Target, the RNA-binding recognition motif of Small RNA degrading nuclease 1: MRIISQGGKCDYPYESSTLFIDYMDGCVIKIVPSTGGCKGTKIATYSTEEKAIKAMEMLRERHTDNVFCREDIQYRAEIMLDDGLDIVREMMMKCEYFQFPKDDEVKV

Starting minibinder: MSGRKRSAYERRAYRFLSRFVAEMSKEASPARVIEQLAELVEAAAMRADREKREALGRVFRELTEEILRRQ

Nothing here has been measured, and every structure and every change in binding is a computed prediction.

## Trial 1: R15→D

R15, on the binder's first helix, forms a salt bridge with target D65. What is the binding outcome of R15→D?

Prediction: Essentially unchanged binding. D15 makes no steady contact with the target, so the salt bridge appears dispensable, even when the charge is reversed. The starting design remains the incumbent, the design on which the next mutation is made.

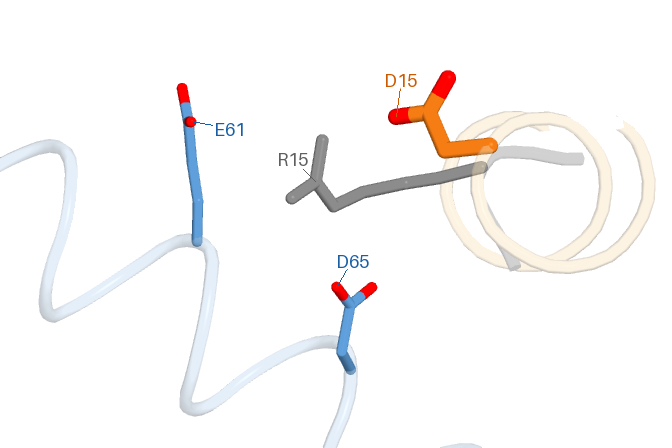
R15→D beside target E61 and D65, with the old side chain in gray, the new one in orange and target residues in blue. These views use one predicted model apiece and draw its polar contacts as dashes; the text follows the consensus of the predictions, so the two can differ.

## Trial 2: L40→H/A43→I

On the binder's second helix, L40 rests against target I73, L81 and V88, and A43 against target R76. Does L40→H/A43→I raise binding?

Prediction: It doesn't; it lowers it sharply. The variant cannot be placed reliably on the target, and the incumbent stays. A polar histidine may suit the hydrophobic patch poorly, or isoleucine may crowd R76; this trial cannot separate the two.

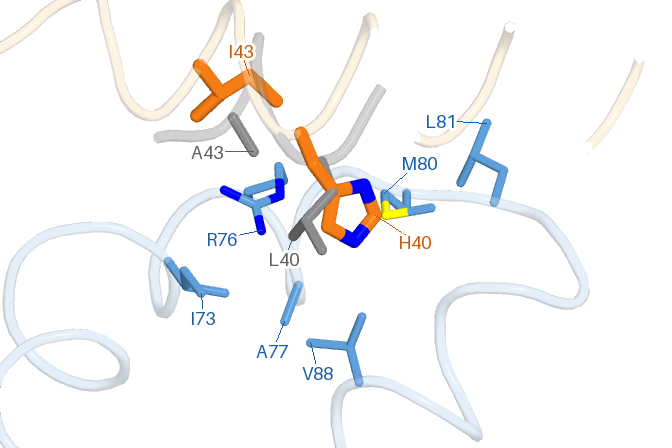
L40→H/A43→I with target I73, R76, A77, M80, L81 and V88.

## Trial 3: L40→I

Isoleucine is as large and oily as binder L40, which touches target I73, L81 and V88, but branches nearer the backbone. What effect does L40→I have on binding?

Prediction: Neutral; binding is about the same. I40 keeps I73 and L81 but loses V88, while binder Q36 gains contact with L81. The patch seems to tolerate a slightly different hydrophobic shape. The incumbent keeps leucine.

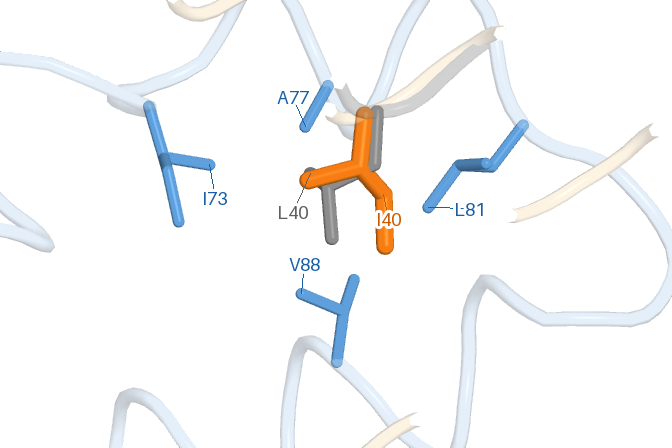
L40→I with target I73, A77, L81 and V88.

## Trial 4: L40→Q

Glutamine puts an amide where binder L40 meets target I73, L81 and V88. Can you order L40→Q without worrying about losing binding?

Prediction: No, binding likely drops steeply. No reliable bound arrangement emerges, and the mutation is discarded. Since isoleucine is tolerated, the likely cause is polarity: an amide buried here would give up water without finding good hydrogen-bond partners.

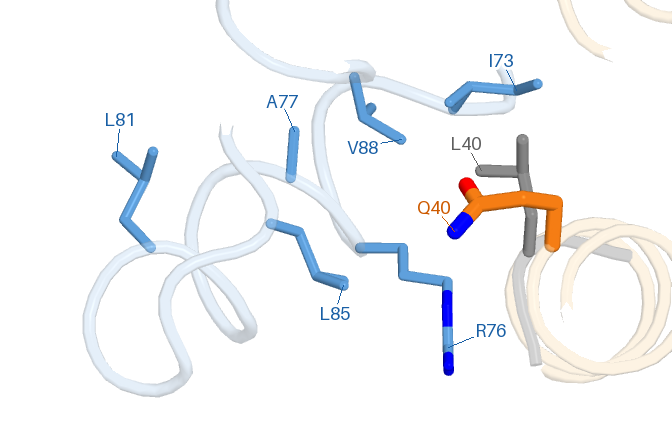
L40→Q with target I73, R76, A77, L81, L85 and V88.

## Trial 5: Q36→R/L56→R

Q36, on the binder's second helix, hydrogen-bonds to the backbone of target D82 and G84 and lies against D82 and D83. L56, on its third helix, has no steady target contact. How does binding fare with Q36→R/L56→R?

Prediction: Impaired binding. R36 touches target M80 and forms a salt bridge and a backbone hydrogen bond with D83. R56 pairs with target D72 but lies against the positive R76. Binder L40 trades target L81 for R76 and M80, while binder E39 and E42 lose M80. Repulsion or altered packing may outweigh the new salt bridges. Neither mutation is kept.

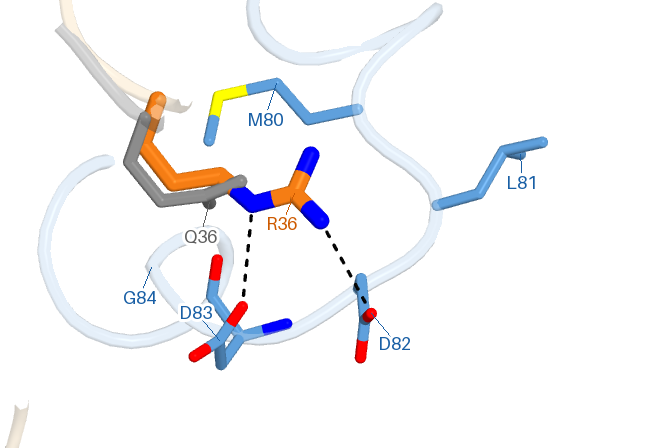
Q36→R with target M80, L81, D82, D83 and G84.

## Trial 6: F16→Y/E39→D

F16, on the binder's first helix, nestles among target F68, C69, I73 and M91. E39, on its second, touches target M80. Does F16→Y/E39→D strengthen binding?

Prediction: It doesn't; it weakens it. Both new residues keep the old partners, so the contacts don't explain the loss. One possibility is that tyrosine's hydroxyl is costly in nonpolar surroundings. The incumbent stands.

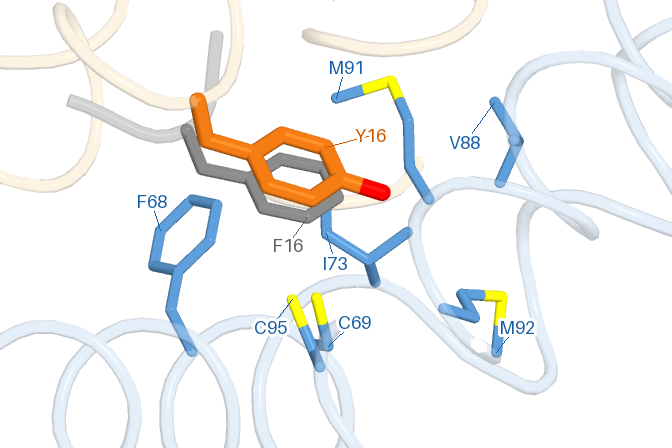
F16→Y with target residues including F68, C69, I73 and M91.

## Trial 7: Y9→F/F16→Y

Y9, on the binder's first helix, lies against target F68 and D72, while binder F16 meets F68, C69, I73 and M91. What is the effect of Y9→F/F16→Y, which removes one hydroxyl and adds another?

Prediction: Unfavourable; binding suffers. Both rings keep their neighbours, and binder R12 even gains target V67, F68 and a salt bridge with D72. Suspicion falls on F16→Y, shared with trial 6, though neither trial isolates it. The pair is dropped.

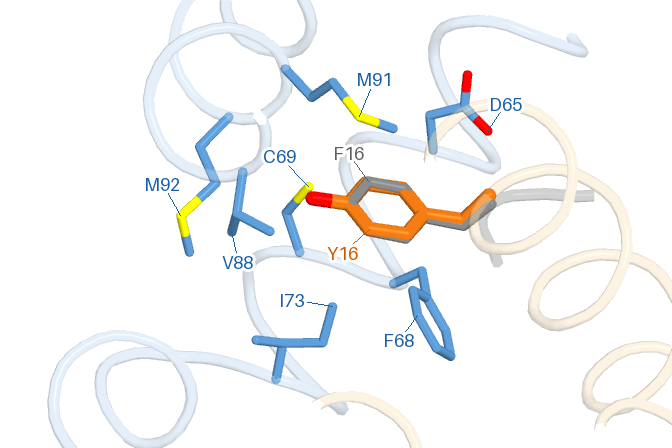
F16→Y with target residues including D65, F68, C69, I73 and M91.

## Trial 8: E23→D

E23, on the binder's first helix, leans on target I87. Aspartate carries the same charge on a shorter chain. Can you order E23→D without fear of losing binding?

Prediction: Yes, binding should hold steady. D23 only grazes target I87 and M91, suggesting that close packing here matters little. With nothing gained, the incumbent retains E23.

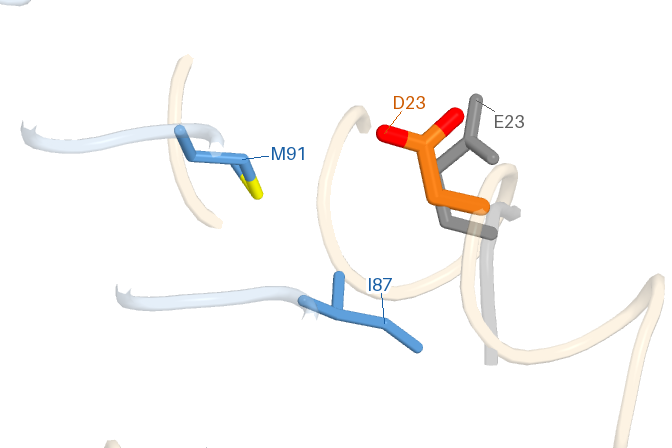
E23→D with target I87 and M91.

## Trial 9: Y9→N/F16→L

Binder Y9 and F16 both contact target F68; Y9 also reaches D72, and F16 reaches C69, I73 and M91. What is the binding outcome of Y9→N/F16→L?

Prediction: Severely impaired binding. The variant's position on the target is too uncertain to assign contacts. Removing both aromatic rings probably strips away packing around F68, though each mutation's share is unknown. Both rings stay in the incumbent.

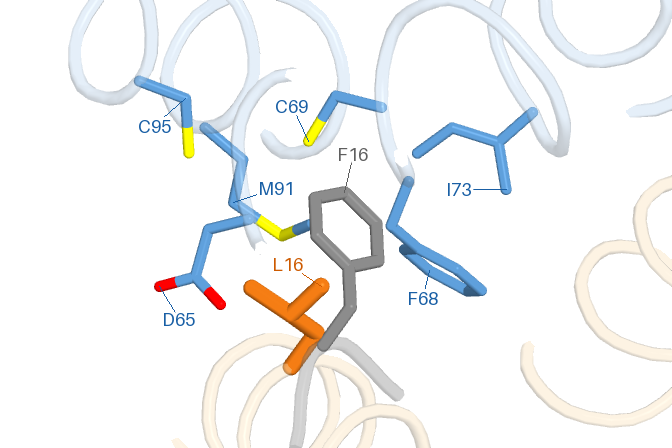
F16→L with target D65, F68, C69, I73, M91 and C95.

## Trial 10: R15→H/E39→I

Binder R15 pairs with target D65, and binder E39 rests on target M80. Does R15→H/E39→I raise binding?

Prediction: It doesn't; binding is flat. H15 touches target E61 and hydrogen-bonds to D65, I39 meets target M80 and L81, and binder F16 picks up D65. Both positions seem permissive, and added contacts need not bring an advantage. The incumbent is unchanged.

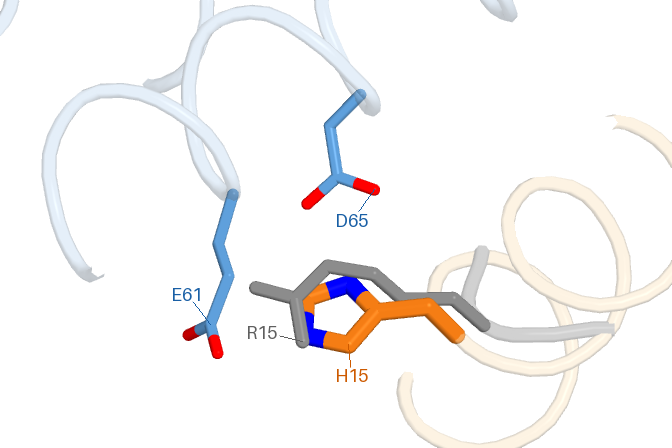
R15→H with target E61 and D65.

## Trial 11: F20→I

F20, on the binder's first helix, spreads its ring across target G84, I87, V88 and M91. How does F20→I affect binding?

Prediction: Unfavourably; binding suffers. I20 retains only M91, and the binder shifts. Its F16 trades target M91 for D65 and C95, and its M24 loses target D83 and G84. The smaller, branched side chain probably cannot fill the ring's space, and F20 is retained.

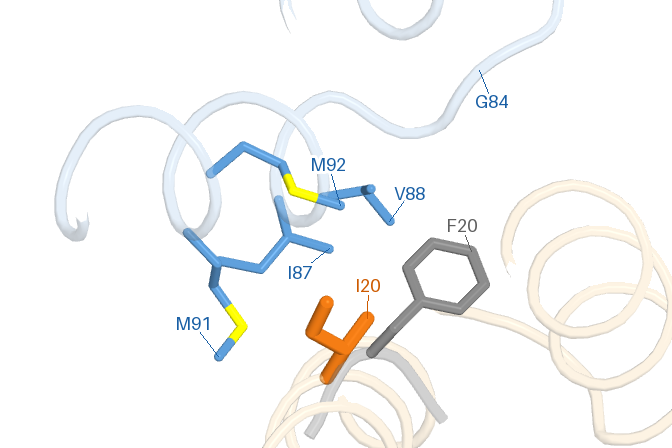
F20→I with target G84, I87, V88, M91 and M92.

## Trial 12: F20→W/Q36→R

Binder F20 covers target G84, I87, V88 and M91, while binder Q36 hydrogen-bonds to the target backbone at D82 and G84. Can you order F20→W/Q36→R without risking binding?

Prediction: No, binding likely drops. W20 hydrogen-bonds to the G84 backbone and keeps the other partners, while R36 touches target L81 and pairs with D83. As in trial 5, binder E39 loses target M80 and binder L40 loses L81. This hints that R36 disturbs the second helix's packing, although tryptophan's bulk may also matter. Neither mutation advances.

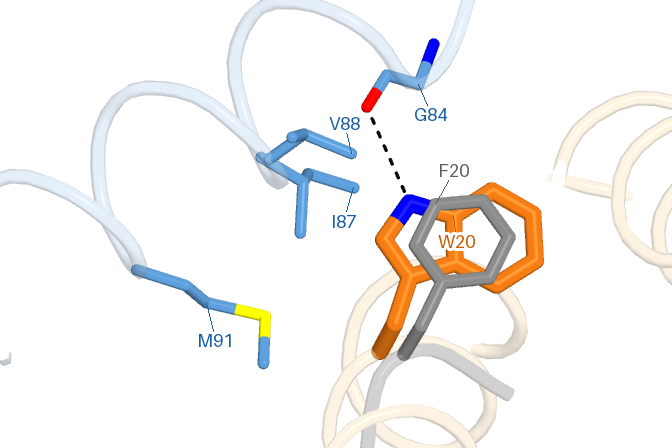
F20→W with target G84, I87, V88 and M91.

## Trial 13: M24→L/E42→L

M24, on the binder's first helix, contacts target D83, G84 and I87. E42, on its second, contacts target M80. What happens to binding with M24→L/E42→L?

Prediction: Roughly unchanged binding. Each leucine inherits its predecessor's partners, so neither methionine's sulfur nor glutamate's charge appears essential. The incumbent carries on as it was.

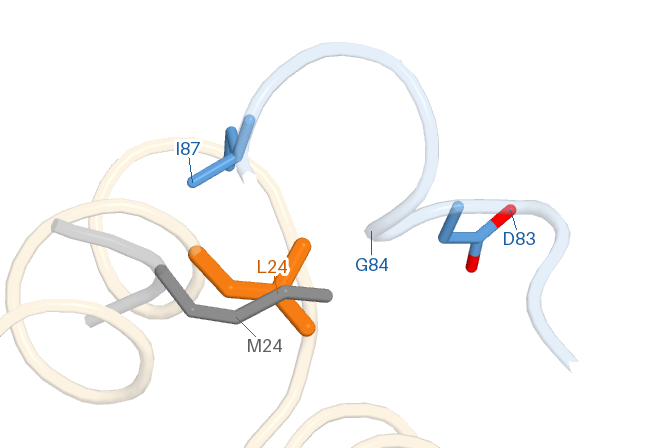
M24→L with target D83, G84 and I87.

## Trial 14: R12→A

R12, a long, charged residue on the binder's first helix, touches target T64. Does R12→A raise binding?

Prediction: It does. A12 keeps T64 and adds target F68. Binder F16 gains target M92 and binder L56 reaches F68, while binder M24 and M46 lose G84 and R76, respectively. Alanine favours helices, and its small methyl group may let the binder settle more closely around F68. This variant becomes the incumbent.

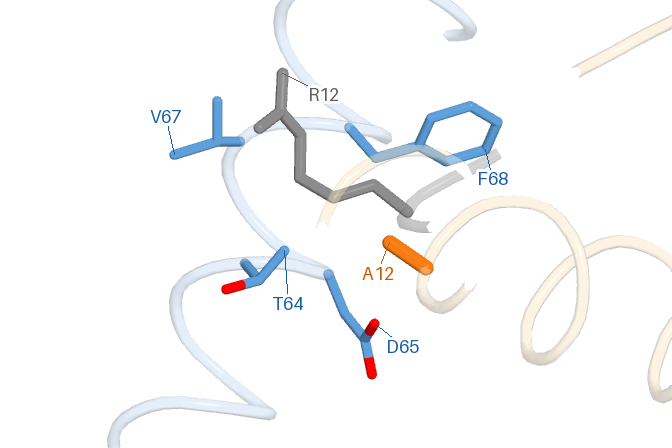
R12→A with target T64, D65, V67 and F68.

## Trial 15: E23→L

In the new incumbent, binder E23 still lies against the hydrophobic target I87. What effect does E23→L have on binding?

Prediction: Strongly unfavourable; binding suffers badly. No dependable placement emerges, so there are no contacts to explain why. Aspartate is tolerated in trial 8, which suggests that charge or polarity matters more here than matching I87's oiliness. The mutation is rejected.

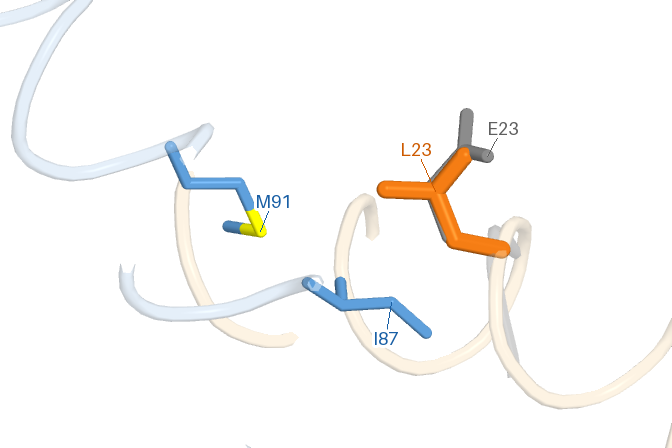
E23→L with target I87 and M91, the variant overlaid on the earlier design's pose.

## Trial 16: L17→F/E39→R

L17, on the binder's first helix, has no steady target contact, and binder E39 now only brushes target M80 and L81. Can you order L17→F/E39→R without worrying about losing binding?

Prediction: Yes, binding should improve. F17 reaches target F68 and I73. R39 lies along target M80 and L81, hydrogen-bonds to the M80 backbone and forms a salt bridge with D82. Some contacts lapse, including binder F16 with target M92 and binder Q36 with G84. The ring plausibly extends the hydrophobic packing while arginine complements the acidic loop, but neither can be credited alone. Both join A12 in the incumbent.

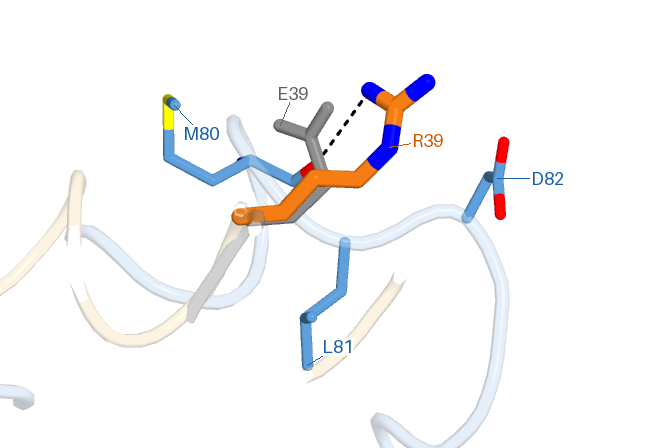
E39→R with target M80, L81 and D82.

## Trial 17: F16→Y

Binder F16, now next to F17, still sits among target F68, C69, I73 and M91. What is the binding outcome of F16→Y alone?

Prediction: Impaired binding. Y16 keeps the same neighbours, but binder R32 loses its salt bridge with target D82, and binder A44 its backbone hydrogen bond to R76. The hydroxyl is the only chemical change, supporting the idea from trials 6 and 7 that this pocket accommodates it poorly. F16 stays.

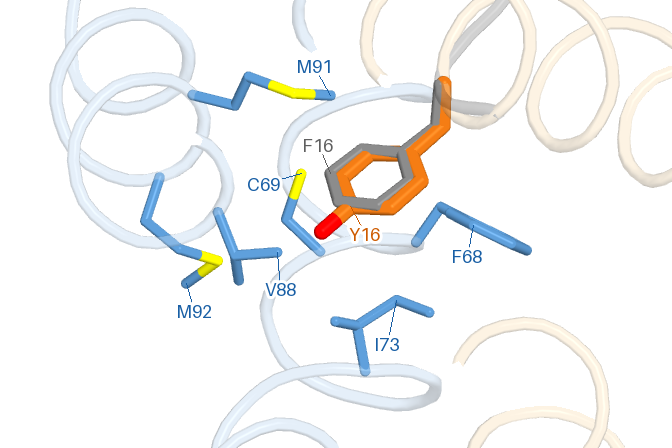
F16→Y with target F68, C69, I73, V88, M91 and M92.

## What the predictions favour

The best design carries R12→A/L17→F/E39→R. It is predicted to bind far better than the start, with a confidently modelled interface.

Final sequence: MSGRKRSAYERAAYRFFSRFVAEMSKEASPARVIEQLARLVEAAAMRADREKREALGRVFRELTEEILRRQ

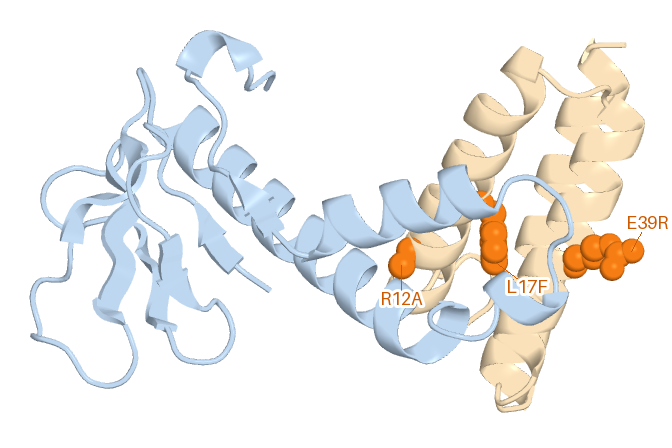
The whole final complex, with the target in pale blue, the binder in pale orange and side chains that differ from the start as orange spheres.

The predictions favour a hydrophobic centre covering target F68, I73, L81, I87, V88 and M91. On the binder, that means phenylalanine at 16 and 20 and an aliphatic residue, leucine or isoleucine, at 40. Near target F68, they prefer a small alanine to arginine at binder position 12. Phenylalanine at 17 is favoured together with arginine at 39, the only combination in which either is tested.

The target's acidic D82 and D83 are met by polar and positive binder residues: R32, Q36 and R39. Placement seems to matter, since both variants with arginine at 36 have weaker predicted binding, albeit alongside other mutations. Binder positions 15, 24 and 42 tolerate the replacements tried, and 23 accepts either acidic residue.

The predictions argue against a polar side chain at binder position 40, tyrosine at 16, isoleucine at 20, leucine at 23, and removing the rings at 9 and 16 together. Overall, they favour preserving the hydrophobic fit and adding charged contacts only where that fit stays intact.